Interviewer: The target is a prealbumin-like fold domain-containing protein from Bdellovibrionota.

Its sequence, possibly a single domain, is: MRLFTLLAFSFIVSTAQAQSISCTAQVFESFPDGSTRQERKELTVETENPVHISLSTDLDGRGFTLSGNKEYGPYFISITEEPDYTKGSLSTAEFSKDGRLQISIVDGRLVHKLECFKKN

The starting minibinder is: NDDVSAAATARRIAILRELHRRLQKKYGLPDITLEITSKKISLKQFESLVKDLTGFFEFLYRKRLANQ

Folding the sequences together gives this model.
Amino acid sequence: MRLFTLLAFSFIVSTAQAQSISCTAQVFESFPDGSTRQERKELTVETENPVHISLSTDLDGRGFTLSGNKEYGPYFISITEEPDYTKGSLSTAEFSKDGRLQISIVDGRLVHKLECFKKN
Amino acid sequence: NDDVSAAATARRIAILRELHRRLQKKYGLPDITLEITSKKISLKQFESLVKDLTGFFEFLYRKRLANQ
């Protein structure tokens, strides 16, 4: 019980440390037998200063990135294919009024998603 | 406002697309596509986008080398 409480407090403190932008990479896959696979991974900071942020992670053989100016966008977002990065897309994007940004790539039963949230 | 006029924005988009084409050739990444959805691009935004586009291709190139 005490260890669980400490873990919960650590998680709350981490999220309350005013990350101005947080992003999650996600994969969803369904199979003909009805089973599913779901994975998620937070993007981590590549670089950050008061005016600029760059986030990235790797999940399920794809690279996920967001970068841009924190004050006035637009941001670059991307999903690329590993390991050689010869194929992928890069797009400009802006957060919605409620602070959300997402992009998905759907290939049949396989979906890769980048979802970001910006604290206003 | 001349800084975000349609003509200035169109010129900045054209420059970004030429930069993209050159980066594709420079780093051997022809299948990294670019979509620009912005309707207005100020000078400051343009300068940031130039740096970020260049930095993205450098980042991908480094990851590609690291995976070899």

Designer: All structures and binding effects here are computed, and none has been tested experimentally.

Interviewer: How should the L49M variant rank against its parent, the starting design?

Designer: Above it in predicted binding, so it becomes the parent. Position 49 is in the binder's second helix, where both leucine and methionine lie against target P74 and F76. The longer, more flexible methionine may fit those rings better, though the unchanged partners don't explain the gain. Elsewhere, binder I32 picks up target T86, while binder Q45, L53 and L60 give up contacts.

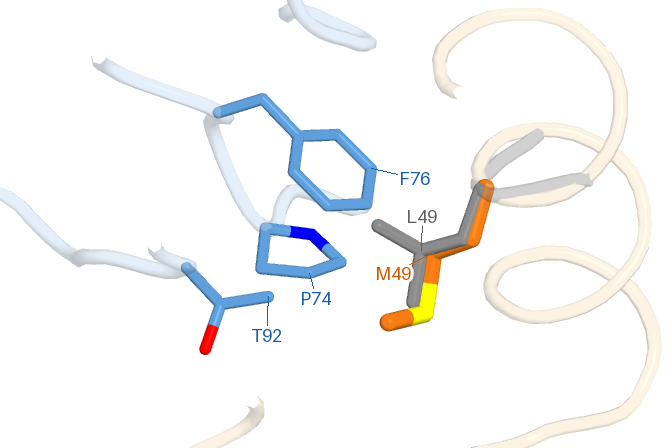
L49M, with the old side chain in gray, the new one in orange, and target P74, F76 and T92 in blue. Dashes in these pictures mark polar contacts in a single prediction; only those that persist from model to model count as bonds in the text.

Interviewer: Tell me if D52G compromises binding.

Designer: Yes, predicted binding is compromised. Binder D52, in the same helix, hydrogen-bonds to target H52 and rests against target F76. Glycine has no side chain and only grazes that surface. The lost contact is a likely cause, and glycine also tends to destabilize helices.

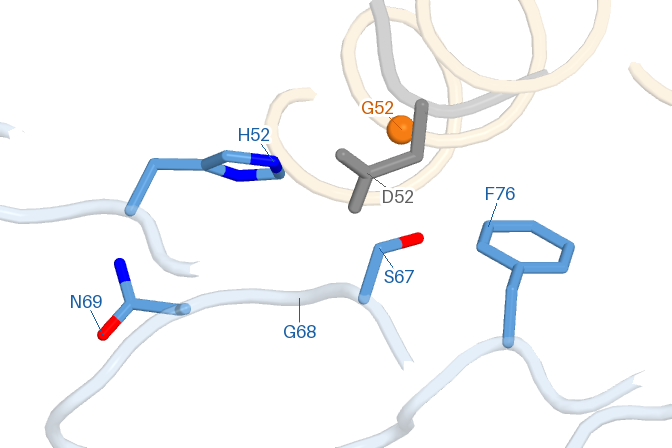
D52G beside target H52, S67 and F76.

Interviewer: How would R64Q change the binder's engagement with the target?

Designer: It leaves modeled engagement about the same, so the parent stays. Binder R64, late in the second helix, leans on D84 in a target loop, whereas glutamine just brushes target D84 and T86. That suggests the arginine's contact contributes little in this parent.

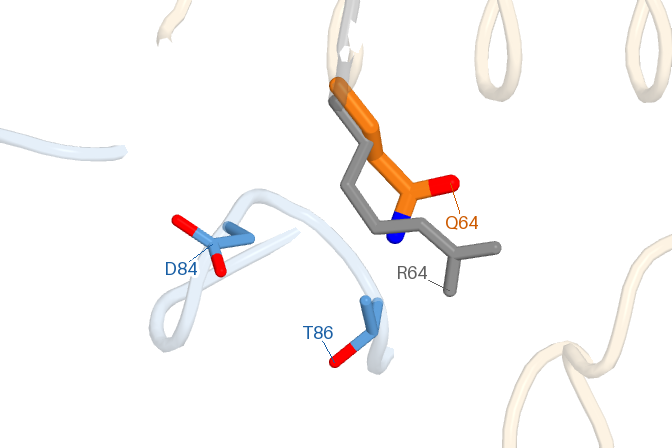
R64Q near target D84 and T86.

Interviewer: Does K63D weaken binding?

Designer: Yes, the predicted loss is large. Binder K63, also in the second helix, forms a salt bridge with target D58 and lies against target Y85. Aspartate keeps no lasting contact. It is shorter and negatively charged, so it probably trades attraction to that target acid for repulsion.

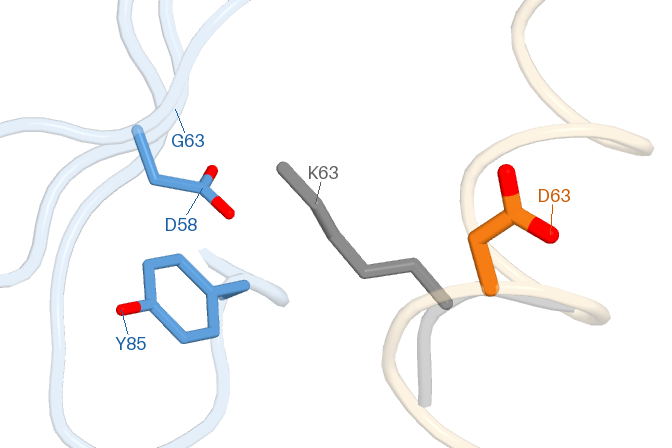
K63D with target D58, G63 and Y85.

Interviewer: If we swap in D52L, does the binder hold on any differently?

Designer: Not really, the expected hold is as before, and the parent keeps aspartate. Leucine gives up the hydrogen bond to target H52 but sits against target S67, G68 and F76. Set beside the glycine result, this suggests that occupying the space matters more than that particular bond.

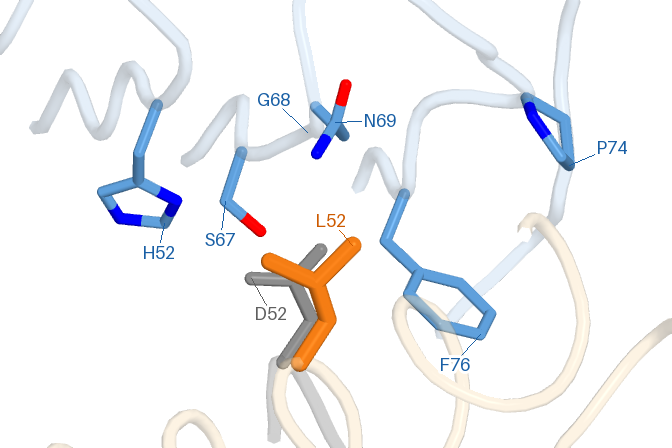
D52L among target H52, S67, G68 and F76.

Interviewer: Where should D52Q rank against the parent?

Designer: Level with it in predicted binding, so it isn't carried forward. Glutamine hydrogen-bonds to target H52 and S67 and touches target G68 and F76. The added bond brings no evident benefit, perhaps because polar groups must give up bonds to water to pair with each other.

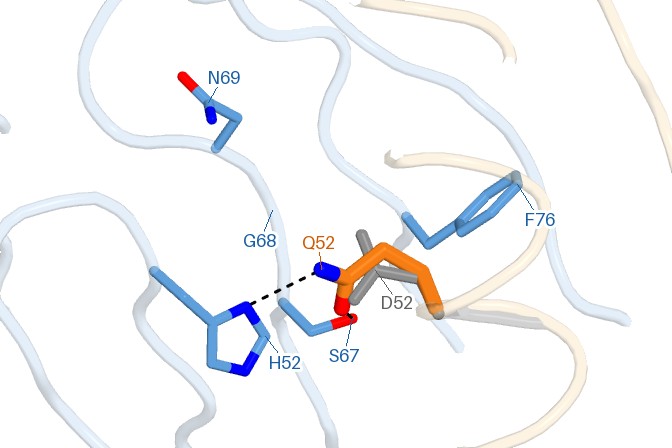
D52Q alongside target H52, S67, G68 and F76.

Interviewer: Tell me whether K63N compromises binding.

Designer: Yes, binding is predicted to suffer. Asparagine loses both the salt bridge to target D58 and the contact with target Y85, and nearby binder F59 comes away from target S56 and T65. Since asparagine is neutral, losing lysine's interactions appears costly even without reversing the charge.

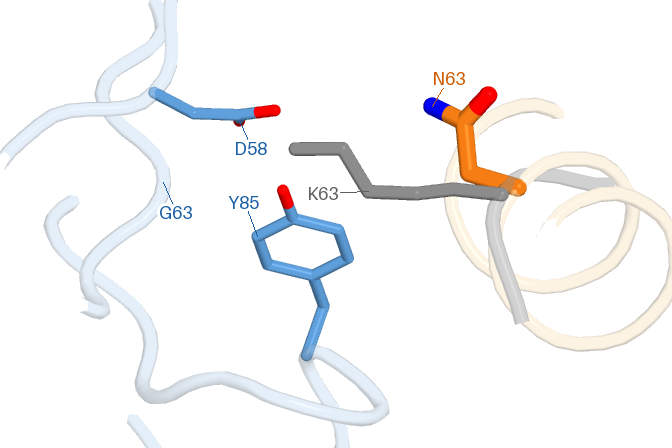
K63N near target D58, G63 and Y85.

Interviewer: How would K63V change engagement?

Designer: It weakens the computed engagement. Valine still touches target Y85, but its short hydrocarbon side chain cannot form a salt bridge with target D58. Contact with the ring apparently doesn't make up for the missing charge pair.

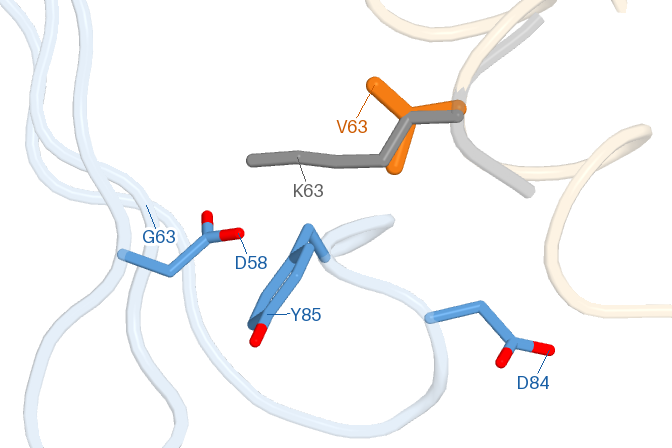
K63V beside target D58, D84 and Y85.

Interviewer: Does M49T weaken binding?

Designer: Yes, by a wide predicted margin. Binder M49 spans target P74 and F76, while threonine reaches only F76. A short, polar, branched side chain probably covers this hydrophobic patch poorly and suits the helix less. New contacts from binder L60 and N67 don't compensate, and methionine stays.

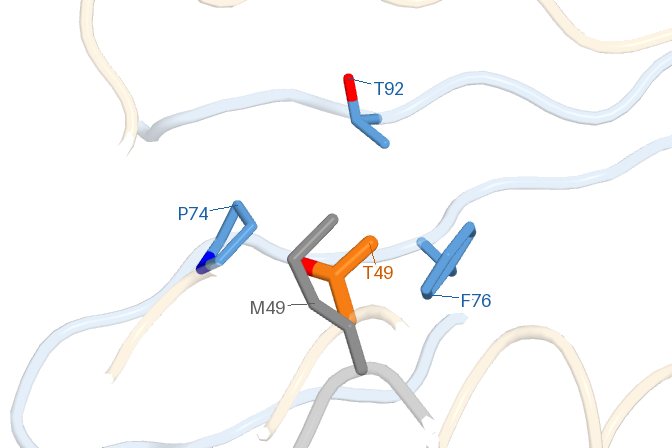
M49T with target P74, F76 and T92.

Interviewer: With K63A swapped in, does the binder hold on any differently?

Designer: Yes, it is expected to lose much of its hold. Alanine keeps a contact with target Y85, but the salt bridge to target D58 is gone again. The contacts don't explain why it fares worse than valine or asparagine.

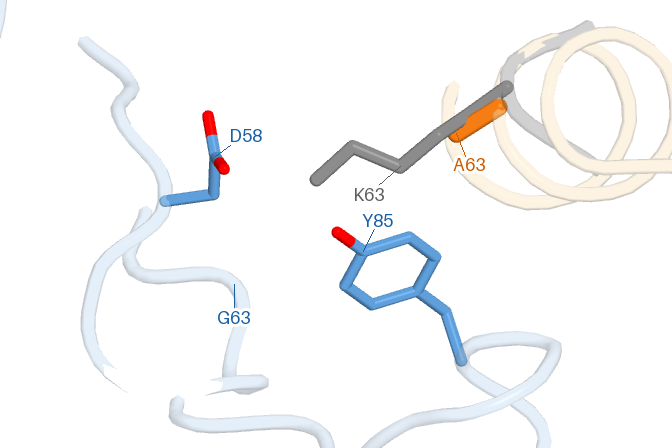
K63A alongside target D58, G63 and Y85.

Interviewer: How should T37Y rank against the parent?

Designer: About level in predicted binding, so threonine remains. Binder T37 is in the loop after the binder's strand and hydrogen-bonds to target T92 through both its backbone and its side chain. Tyrosine keeps the backbone bond and replaces the side-chain bonds with packing against target S91. That may be an even trade, or the backbone bond may be what matters.

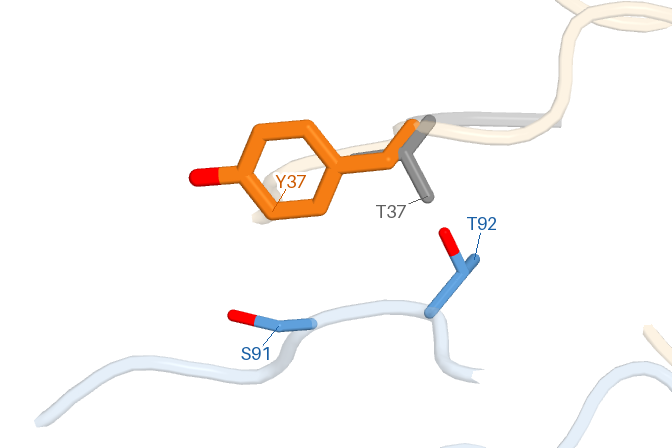
T37Y next to target S91 and T92.

Interviewer: Tell me if K63M compromises binding.

Designer: Yes, modeled binding is weaker, and the parent keeps lysine. Methionine resembles lysine's long hydrocarbon stem and still meets target Y85, but it has no charge to offer target D58. Binder F59 also loses touch with target E46, S56 and T65. Length alone seems insufficient at position 63.

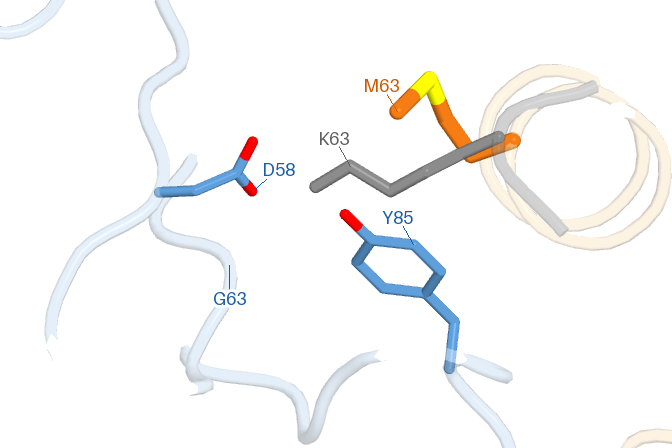
K63M with target D58, G63 and Y85.

Interviewer: How would L29V change engagement with the target?

Designer: It strengthens predicted engagement, and V29 joins M49 in the new parent. Position 29 lies in the binder loop before the strand, and either residue touches target T86. The differences are elsewhere: binder L53 meets target F76, binder L60 meets target Y85, and binder N67 hydrogen-bonds to the backbone of target P83, while binder F56 leaves target T65. The benefit may be indirect, through how the second helix settles.

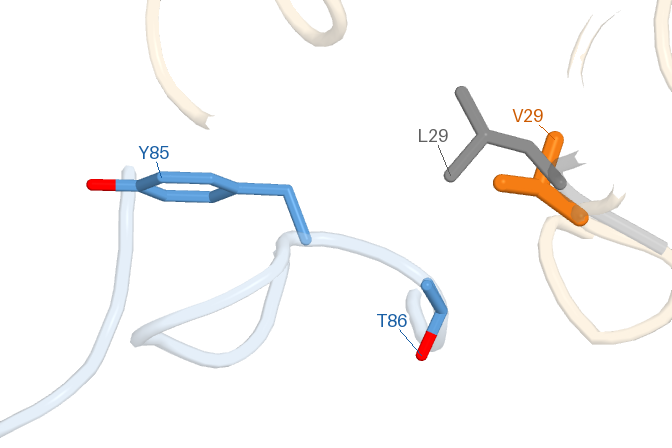
L29V beside target Y85 and T86.

Interviewer: Does D31E weaken binding?

Designer: No, computed binding looks unaffected, and the parent is unchanged. At this binder position just before the strand, both acids lie along target K87 and make a backbone-to-backbone hydrogen bond with target G88. Lengthening the side chain by a carbon leaves that arrangement intact.

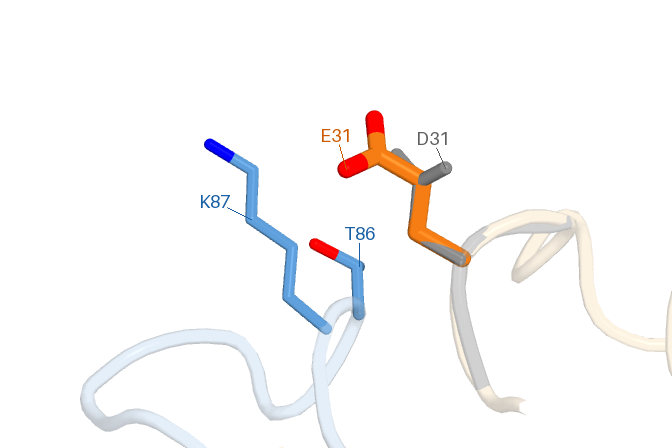
D31E near target T86 and K87.

Interviewer: If we swap in Q45R, is the hold any different?

Designer: Not really, it is predicted to be much the same, so glutamine stays. Binder Q45, early in the second helix, hydrogen-bonds to the backbone of target Y72 and touches target Y72 and P74. Arginine keeps these, adding contact with target G73 and a salt bridge to target E94. Meanwhile, binder S48 gains target N69 and binder L34 loses target F76. The changes may offset each other, or the new bridge may be worth little.

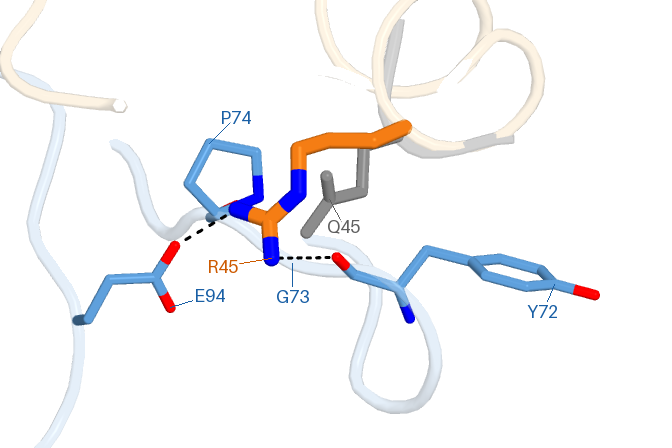
Q45R among target Y72, G73, P74 and E94.

Interviewer: Where does R64Y rank against the parent?

Designer: Far below it in predicted binding. Tyrosine leaves target D84 for target D58 and Y85, hydrogen-bonding to D58. Those are the partners of binder K63, which loses its contact with Y85. Binder L60 also loses target T80, and binder N67 its bond to target P83. Since glutamine was tolerated here, the likely problem is a bulky ring intruding on its neighbors.

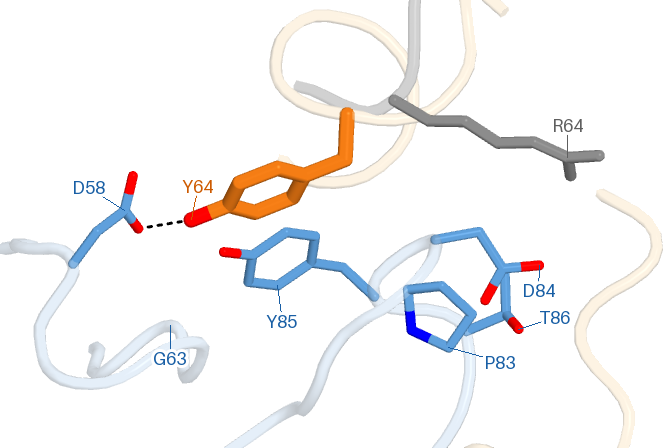
R64Y with target D58, P83, D84 and Y85.

Interviewer: Tell me whether V29M compromises binding.

Designer: It doesn't. It strengthens predicted binding and gives us the new parent. Methionine keeps the contact with target T86 and also reaches target Y85. Binder D31 and I32 gain backbone-to-backbone hydrogen bonds with target T86, and binder R64 bonds to the backbone of target D84. The flexible side chain may help seat this target loop and extend the strand pairing. Size alone wouldn't explain it, since the smaller valine outranked leucine.

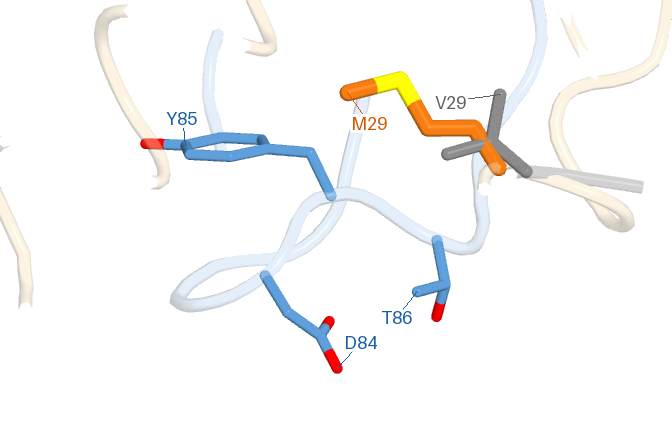
V29M alongside target D84, Y85 and T86.

Interviewer: How would K51A change engagement?

Designer: It leaves expected engagement unchanged, and the mutation isn't kept. Position 51 is in the binder's second helix, but neither lysine nor alanine makes a persistent contact with the target, so there is presumably little to lose.

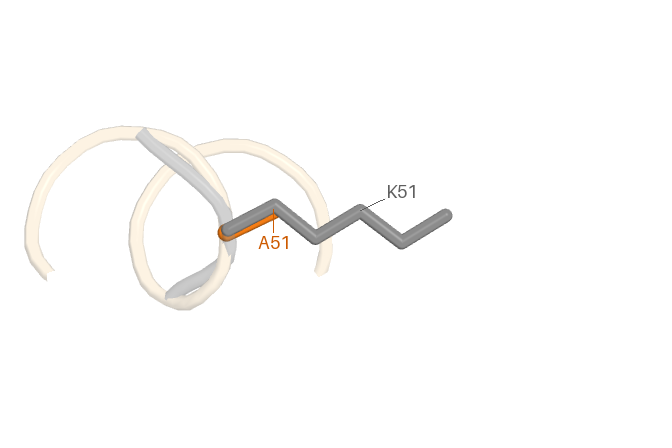
K51A, with no target residue close enough to be drawn.

Interviewer: Which design ranks highest after these rounds?

Designer: The one that differs from the start by L29M and L49M. Its predicted binding is far better than the start's, and its interface is modeled with confidence.

Its sequence is: NDDVSAAATARRIAILRELHRRLQKKYGMPDITLEITSKKISLKQFESMVKDLTGFFEFLYRKRLANQ

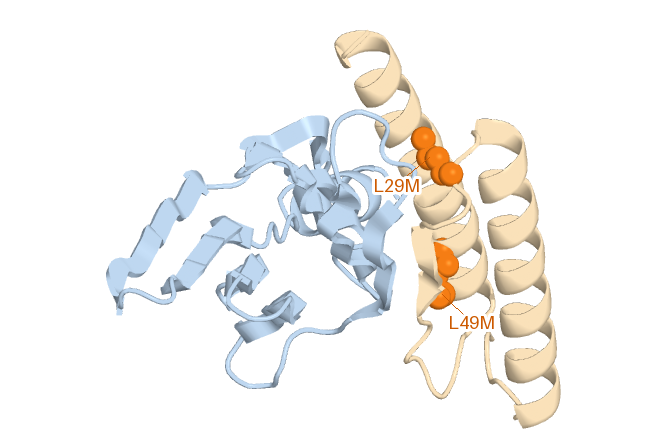
The final complex, with the target in pale blue, the binder in pale orange, and the changed binder side chains M29 and M49 as orange spheres.

Interviewer: What does this target want from a binder?

Designer: The predictions favor a paired strand with a helix lying across the target's sheet. The binder's backbone at positions 31 to 37 hydrogen-bonds along target T86, G88, L90 and T92, and the substitutions at 31 and 37, which preserve backbone bonding, are neutral. In the helix, binder L53, F56, F59 and L60 supply hydrophobic contact, though no mutation tests them individually.

Among the residues compared, the predictions prefer methionine at binder position 49, over target P74 and F76, and at binder position 29, against target Y85 and T86. They favor lysine at binder position 63, paired with target D58, over every replacement tried. Binder position 52 accepts aspartate, leucine or glutamine, all of which reach target F76. Extra polar bonds from binder positions 45 and 52 bring no clear gain.

In the binder, the predictions argue against removing or reversing the charge at 63, a short polar residue like threonine at 49, glycine at 52, and a bulky ring like tyrosine at 64.